# Reading an antibody interface with Dph3, one substitution at a time

The starting design is an antibody Fv modelled against a eukaryotic diphthamide biosynthesis protein 3 (Dph3), and it sits over a cysteine-bearing loop of that target. All structures here, and the direction of every binding change, come from computation and have not been checked by experiment.

Target sequence: MSYDEVEIEDMQWNEDLKAFTYSCPCGDLFQITLEELKAGEDIAHCPSCTLYISVIYDPADFQDTEPKPPDIVPPMEPPTAVA

Starting design: VH: DVQLQESGPSLVKPSQTLSLTCSVTGDDIANTALSWIRKFPGNRLEYMGYVVSDDLPYYNPSLKSRISITRDTSKNQYYLDLNSVTTEDTATYYCANIAYDYWGQGTLVTVSA VL: DIVLTQSPATLSVTPGNSVSLSCRASQSVGRYLHWYQQKSHESPRLLIKAASTRLSGIPSRFSGSGSGTDFTLSINSVETEDFGMYFCQQIYTTISTFGGGTKLEIK

Computed backbone of the complex, before any changes:
Amino acid sequence: MSYDEVEIEDMQWNEDLKAFTYSCPCGDLFQITLEELKAGEDIAHCPSCTLYISVIYDPADFQDTEPKPPDIVPPMEPPTAVA
Amino acid sequence: DVQLQESGPSLVKPSQTLSLTCSVTGDDIANTALSWIRKFPGNRLEYMGYVVSDDLPYYNPSLKSRISITRDTSKNQYYLDLNSVTTEDTATYYCANIAYDYWGQGTLVTVSA
Amino acid sequence: DIVLTQSPATLSVTPGNSVSLSCRASQSVGRYLHWYQQKSHESPRLLIKAASTRLSGIPSRFSGSGSGTDFTLSINSVETEDFGMYFCQQIYTTISTFGGGTKLEIK
Repeated sequence: MSYDEVEIEDMQWNEDLKAFTYSCPCGDLFQITLEELKAGEDIAHCPSCTLYISVIYDPADFQDTEPKPPDIVPPMEPPTAVA
Repeated sequence: DVQLQESGPSLVKPSQTLSLTCSVTGDDIANTALSWIRKFPGNRLEYMGYVVSDDLPYYNPSLKSRISITRDTSKNQYYLDLNSVTTEDTATYYCANIAYDYWGQGTLVTVSA
Repeated sequence: DIVLTQSPATLSVTPGNSVSLSCRASQSVGRYLHWYQQKSHESPRLLIKAASTRLSGIPSRFSGSGSGTDFTLSINSVETEDFGMYFCQQIYTTISTFGGGTKLEIK
């Protein structure tokens, strides 16, 4: 059972990790990478503890319709959060 | 500095309840979560469980009918109760935060007639 | 339950040499694996979190690698204070599990 359900627009983008992050009660950050989002993942795990959150987003926001370089996020394309 | 310290009896008789306390200094436990882990003779570690809040305990299924983890925020303490112990419960018991970067010193509990 | 199998069970090494310790998971745990050192009469000490992230204060001779099911802890140029037990722990499932440990001892 997830610790929480979090909409992606409430998460913070981290350019170094190429991931959306959210505060974990253990003191670290839940993380879900752009690559994971493009693969249809909806779970953000904590690297320090066993807690995880469900991430609510529109999968279409992360779908590529044309060939592109893999999953490196350009500076102007943080993934759009889904309501 | 956050410090954790286990306390309780070192000898418990079979069929009794093992009760341990983890005392926390240097942080308010309302803002943390702790786990209990035990180490058997022969160096086998077993994760027993943790509680994020009073309403959300997570227990190892092998212990679920016997284990209770609770806390008292006014005393800044976590508690482990393990019912109906046998000699197989002889182990060193540790408390640790759920990020595992702070551990207590461990307390050896022997279950013996 | 996810079973973690550590090998070898015992590793004898002369100080100054390098070693690698293995942890294998019965199913994928992603990168969600921790490494610990435990010396006699001490509590476990977290060395590496999430397969490869060394904690502050851990000497740079310790490193971790791997993902999925196959993980390695490497100790470059073992020092005498490094002898003791080493454990892996998966933190992928809600109730985590530990490996059986590797004893690092002086040759």

H: and L: mark the antibody's heavy and light chains, numbered sequentially along each, and residues without a prefix belong to the target.

The light chain covers the target from His45 to Thr50, mainly through L:Tyr32, L:His34 and L:Ile91, while L:Lys49 reaches Asp28. The heavy chain meets Cys26, Cys49 and Leu51 through CDR-H3, and Tyr3, Thr50 and Leu51 through CDR-H2. Each mutant is built from, and compared with, the template: the best design up to that point.

## 1. L:Ala50→Ile

Q: Is this binder improved by L:Ala50→Ile?

A: It appears not; predicted binding worsens. In CDR-L2, the alanine's methyl group rests against Pro47. With isoleucine, the complex cannot be modelled reliably, so the new contacts are unknown. A branched side chain may simply need more room than the proline leaves.

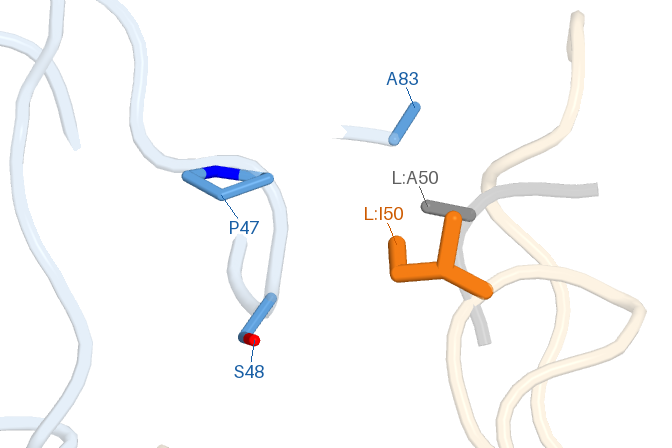
L:Ala50→Ile near Pro47, Ser48 and Ala83, with the old side chain gray, the new one orange and target residues blue. Each close-up shows one of several predicted models, with close polar atoms joined by dashes; some don't hold up in repeat predictions, and the text doesn't count them.

## 2. H:Tyr100→Phe

Q: Is binding to the target diminished in the H:Tyr100→Phe mutant?

A: No; it is predicted to be greatly enhanced. This CDR-H3 tyrosine only grazes Ser48, Cys49 and Thr50, and phenylalanine likewise just brushes Ser48 and Cys49. Such faint contacts don't explain the gain. One possibility is that the tyrosine's hydroxyl is shielded from water without a good hydrogen-bonding partner, a cost phenylalanine avoids. This mutant becomes the template.

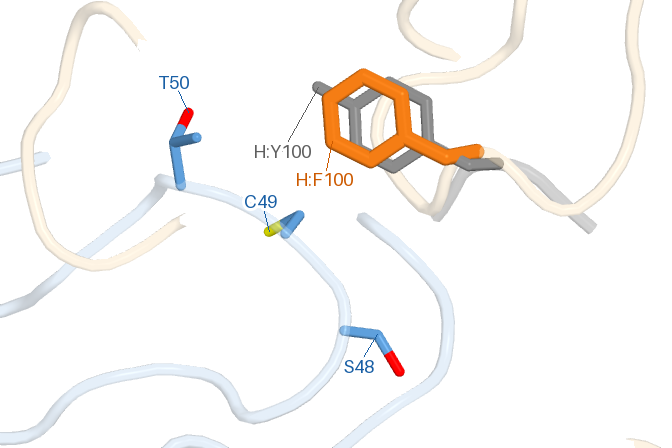
H:Tyr100→Phe beside Ser48, Cys49 and Thr50.

## 3. L:Ser96→Arg

Q: Is the L:Ser96→Arg mutant worth synthesizing if I am going by predicted affinity?

A: No, it is expected to bind far worse. The small CDR-L3 serine sits just within reach of Thr50, and the arginine version yields no dependable binding arrangement. A long, charged side chain plausibly crowds this uncharged stretch of the target.

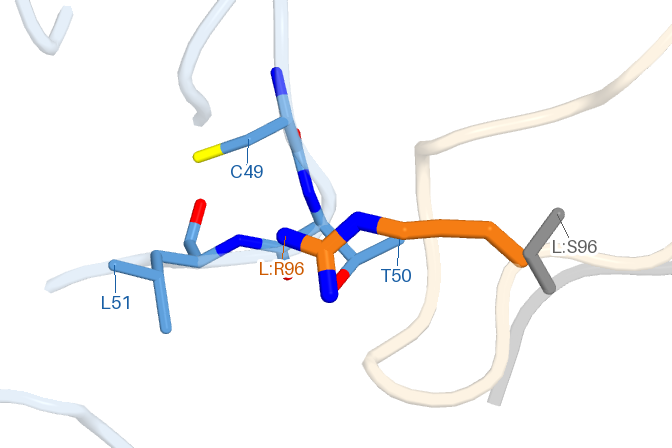
L:Ser96→Arg laid onto the template's pose, with Cys49, Thr50 and Leu51.

## 4. L:Arg31→Gly

Q: True or false: with L:Arg31→Gly, the binder is predicted to hold the target less well than the template does.

A: False; it is expected to bind about as well. The CDR-L1 arginine hydrogen-bonds to Gln31, whereas glycine makes no lasting contact. That bond seems dispensable, perhaps because water serves both partners equally well. With nothing gained, the template keeps arginine.

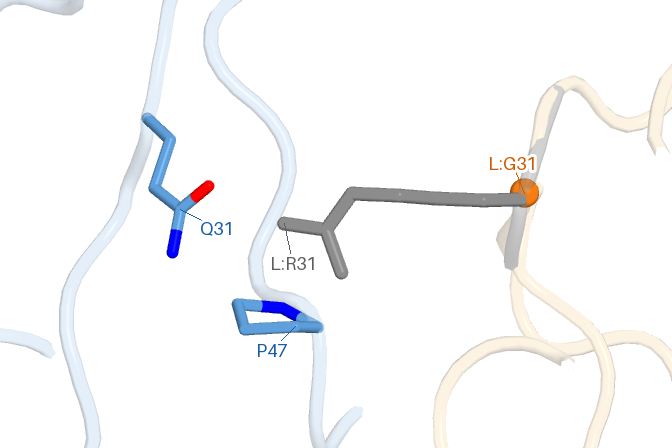
L:Arg31→Gly with Gln31 and Pro47.

## 5. H:Ile98→Val

Q: Is H:Ile98→Val an upgrade?

A: No, it is a predicted downgrade. From CDR-H3, isoleucine spans a hydrophobic patch of Cys26, Cys49 and Leu51. Valine, one carbon shorter, keeps the cysteines but falls short of Leu51. Elsewhere, H:Phe100 settles against Thr50 and L:Ile91 loses Pro47. The shorter reach probably leaves the patch less well covered.

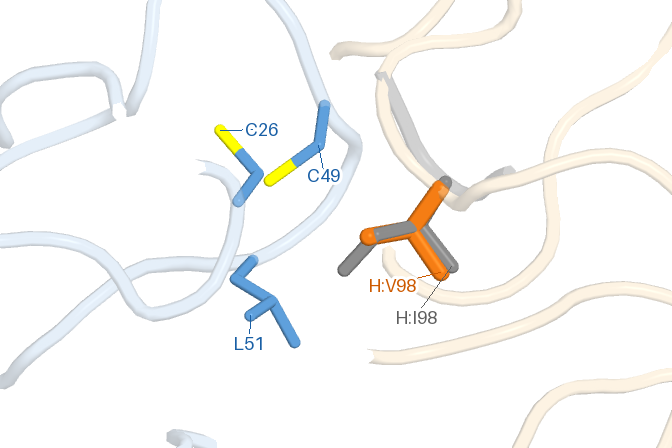
H:Ile98→Val facing Cys26, Cys49 and Leu51.

## 6. L:His34→Tyr

Q: True or false: the L:His34→Tyr mutant is predicted to bind the target less tightly than the template does.

A: True, it is computed to bind much less tightly. This CDR-L1 histidine lies against Ser48 and hydrogen-bonds to its backbone. Tyrosine leaves the model with no trustworthy placement. Although it can also form hydrogen bonds, its polar group sits farther out on a larger ring, which likely spoils a close fit.

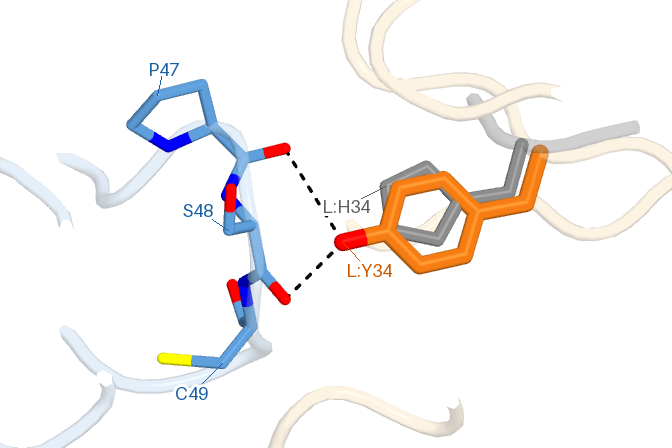
L:His34→Tyr next to Pro47, Ser48 and Cys49.

## 7. L:Ile91→Arg

Q: Does L:Ile91→Arg improve this binder?

A: It appears not; predicted binding worsens sharply. The CDR-L3 isoleucine lies along Pro47, Ser48, Cys49 and Thr50, at the heart of the interface. No convincing complex emerges with arginine. The likely problem is burying a charge where a compact hydrophobic side chain had covered the loop.

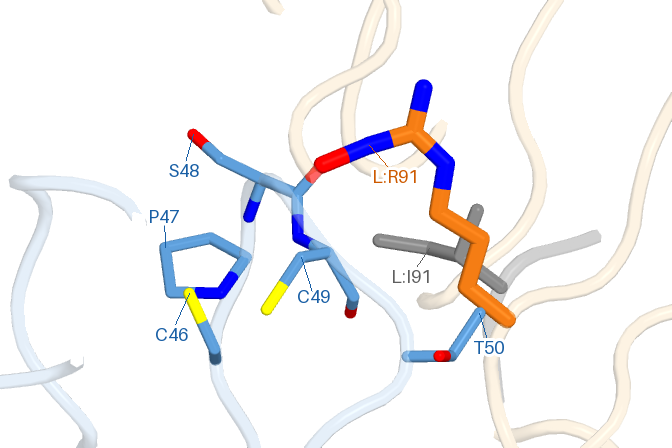
L:Ile91→Arg along the target loop from Cys46 to Thr50.

## 8. H:Tyr50→Arg

Q: Does the H:Tyr50→Arg mutant show diminished binding?

A: Yes, heavily diminished in the prediction. In the template, this CDR-H2 tyrosine leans on Leu51, while the arginine mutant has no well-defined position on the target. A leucine offers nothing to a positive charge, so a broad aromatic face is presumably the better partner.

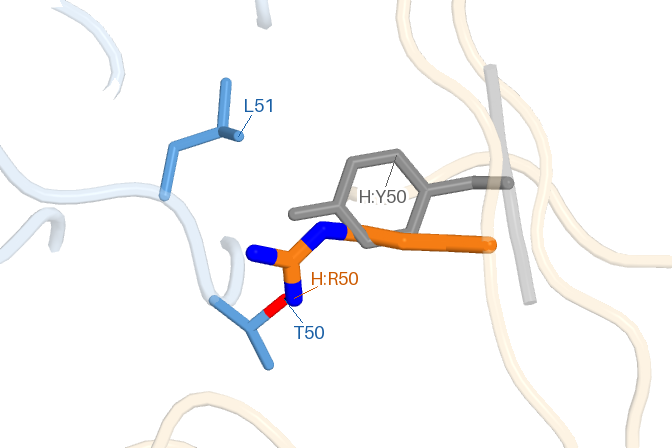
H:Tyr50→Arg near Thr50 and Leu51.

## 9. L:Lys49→Tyr

Q: If I want higher predicted affinity, is L:Lys49→Tyr worth making?

A: No, it is expected to bind far worse. Although it is a framework residue, the lysine forms a salt bridge with Asp28 and a hydrogen bond with Ser48. With tyrosine, the docking becomes too uncertain to read. A neutral ring cannot replace the charge pairing, and its bulk may add a clash.

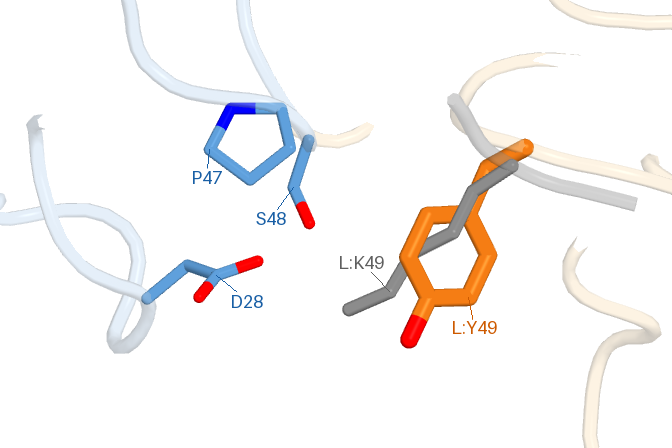
L:Lys49→Tyr with Asp28, Pro47 and Ser48.

## 10. H:Ile98→Met

Q: True or false: H:Ile98→Met is expected to leave the binder weaker than the template.

A: False; modelled binding is about the same. Methionine retains isoleucine's contacts with Cys26, Cys49 and Leu51 and extends to Pro25. H:Tyr50 also picks up a hydrogen bond to Thr50, and H:Phe100 closes in on that same residue. These extras bring no net benefit, perhaps because flexible methionine costs more to hold still. Taken with valine, this suggests that reaching Leu51 matters more than reaching beyond the patch. Isoleucine stays.

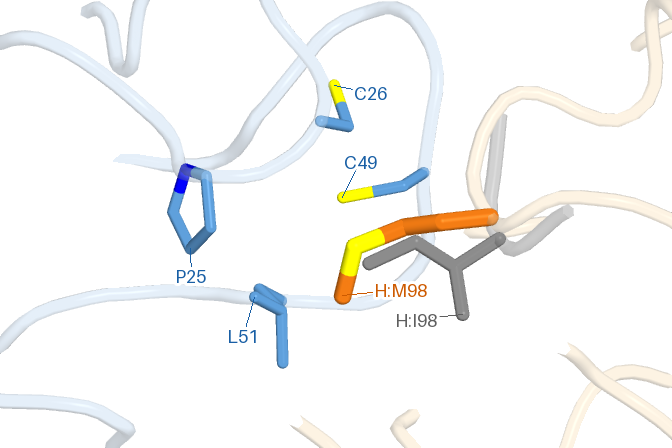
H:Ile98→Met facing Pro25, Cys26, Cys49 and Leu51.

## 11. L:Lys49→Thr

Q: Would L:Lys49→Thr count as an upgrade?

A: No, the prediction is a downgrade. Threonine gives up lysine's links to Asp28 and Ser48 and only skims Pro47. Both a large and a small neutral replacement have now done worse, which points to lysine's charge and reach as the useful features. Threonine's milder penalty may reflect less crowding.

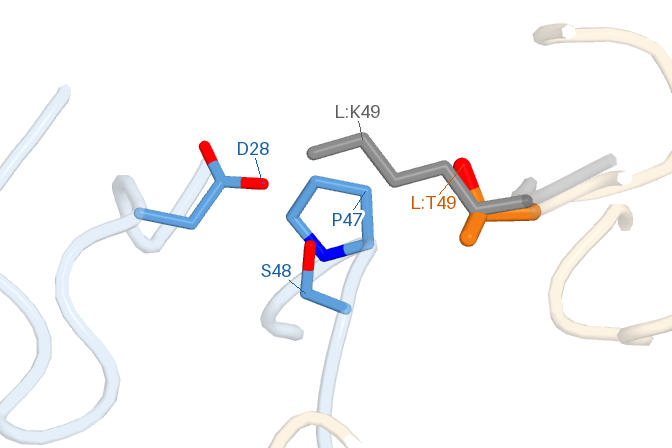
L:Lys49→Thr with Asp28, Pro47 and Ser48.

## 12. H:Ala99→Trp

Q: True or false: the H:Ala99→Trp mutant is computed to bind less tightly than the template.

A: True, far less tightly according to the prediction. This CDR-H3 alanine tucks against Cys26, and tryptophan leaves no credible bound structure. A site snug around a methyl group probably has no space for a double ring, however hydrophobic.

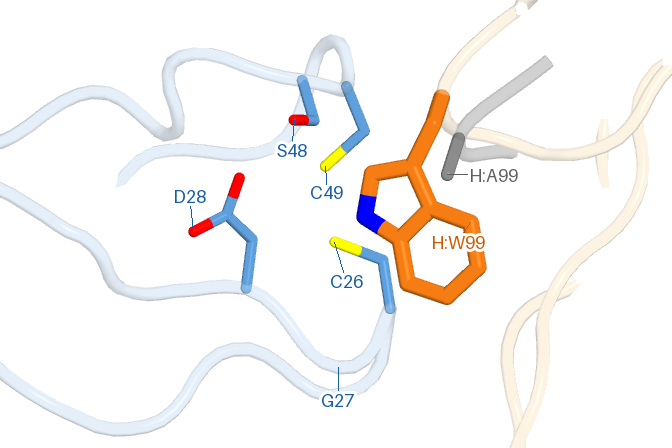
H:Ala99→Trp near Cys26, Gly27, Asp28, Ser48 and Cys49.

## 13. L:Tyr32→Ser

Q: Is the binder improved by L:Tyr32→Ser?

A: It appears not; computed binding falls steeply. The CDR-L1 tyrosine lies across His45, Cys46 and Pro47, and serine holds none of them. L:Ile91 also loses Pro47, and H:Val52 loses Tyr3. Aromatic rings pair well with proline and histidine, and these wider losses suggest that this one helps seat the whole target.

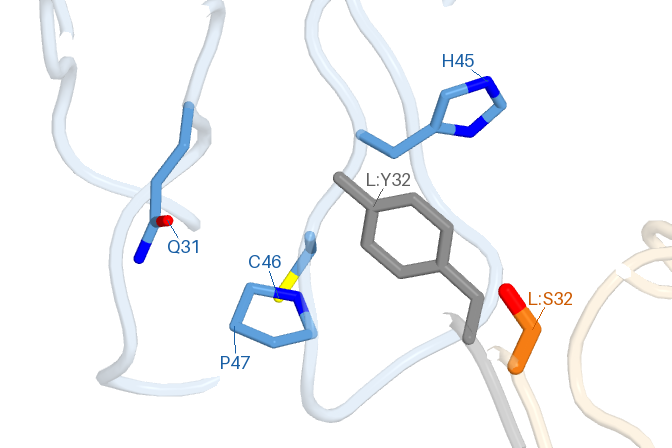
L:Tyr32→Ser with Gln31, His45, Cys46 and Pro47.

## 14. L:Thr94→Leu

Q: Is binding diminished by L:Thr94→Leu?

A: No; predicted binding is enhanced. The CDR-L3 threonine hydrogen-bonds to Thr50 through its backbone, so its side chain can change without sacrificing that link. Leucine keeps the bond and nestles against Met1, Leu51 and Tyr52. Covering this hydrophobic cluster is the likely source of the gain. The mutant, which also carries H:Phe100, is the new template.

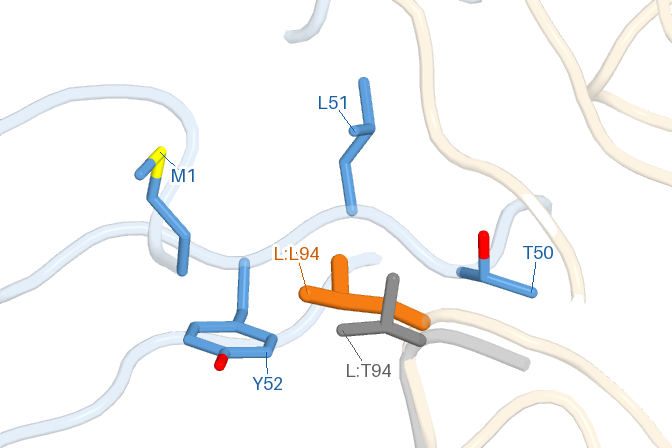
L:Thr94→Leu among Met1, Thr50, Leu51 and Tyr52.

## 15. L:Tyr32→Thr

Q: Judging by computed affinity, is the L:Tyr32→Thr mutant worth synthesizing?

A: No, it is predicted to bind much worse. Like serine, threonine makes no persistent contact where tyrosine covers His45, Cys46 and Pro47. Both replacements retain a hydroxyl, so the missing ingredient seems to be the ring's size and reach.

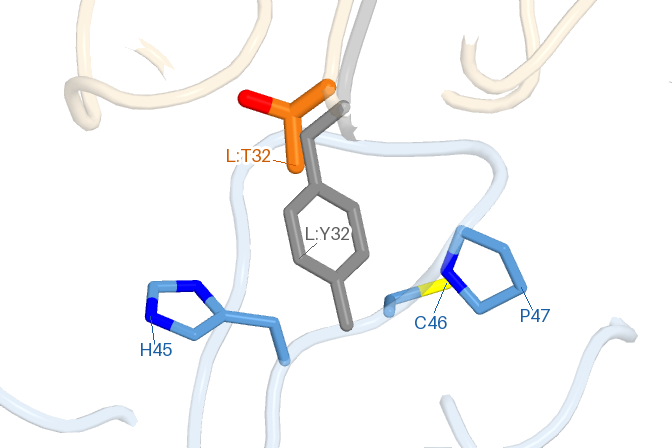
L:Tyr32→Thr opposite His45, Cys46 and Pro47.

## 16. H:Leu56→Asn

Q: True or false: with H:Leu56→Asn, the binder is no longer expected to bind as well as the template.

A: False; it is predicted to bind better. Neither side chain at this CDR-H2 position stays in touch with the target. Elsewhere, H:Phe100 gains contact with Thr50 while H:Val52 lets go of Leu51. These shifts don't clearly account for the improvement, though asparagine may subtly alter the loop's shape. The substitution is kept.

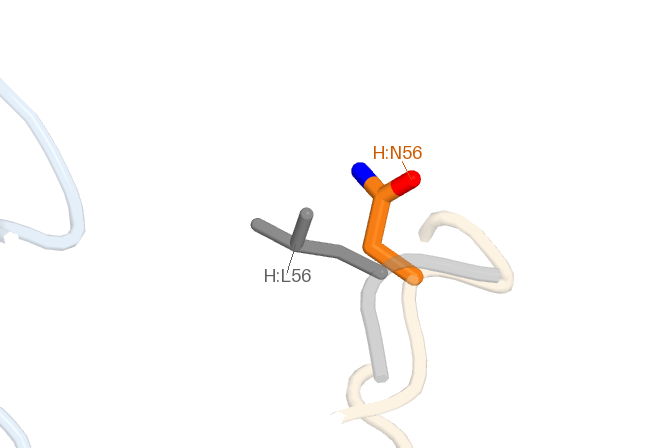
H:Leu56→Asn, with no target residue close enough to be drawn.

## What this target wants from a binder

The best design combines H:Tyr100→Phe, L:Thr94→Leu and H:Leu56→Asn. It is predicted to bind far better than the starting design, with a confidently modelled interface.

Final design: VH: DVQLQESGPSLVKPSQTLSLTCSVTGDDIANTALSWIRKFPGNRLEYMGYVVSDDNPYYNPSLKSRISITRDTSKNQYYLDLNSVTTEDTATYYCANIAFDYWGQGTLVTVSA VL: DIVLTQSPATLSVTPGNSVSLSCRASQSVGRYLHWYQQKSHESPRLLIKAASTRLSGIPSRFSGSGSGTDFTLSINSVETEDFGMYFCQQIYTLISTFGGGTKLEIK

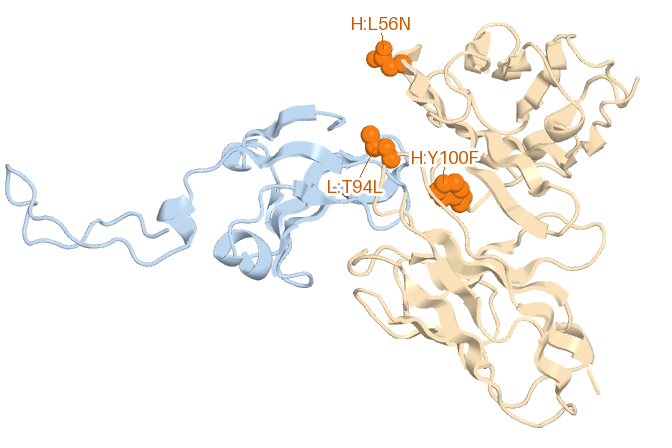
The whole final complex, with the target pale blue, the binder pale orange and the side chains that differ from the start as orange spheres.

The predictions favor close, largely hydrophobic coverage of the target from His45 to Tyr52, together with Cys26. That means an aromatic ring at L:32 over His45 to Pro47, isoleucine at L:91 along the loop, and tyrosine at H:50 against Leu51. H:98 needs a hydrophobic side chain long enough to span Cys26, Cys49 and Leu51, such as isoleucine or methionine. Leucine at L:94 extends the coverage to Met1 and Tyr52. Phenylalanine is preferred to tyrosine at H:100, and asparagine to leucine at H:56, for less certain reasons.

The favored polar anchors are L:His34 at the Ser48 backbone and L:Lys49 at Asp28 and Ser48, whereas L:Arg31's bond to Gln31 appears optional.

The predictions argue against bulk in place of L:Ala50 or H:Ala99, arginine at L:91, L:96 or H:50, and trading away the ring at L:32 or the charge at L:49.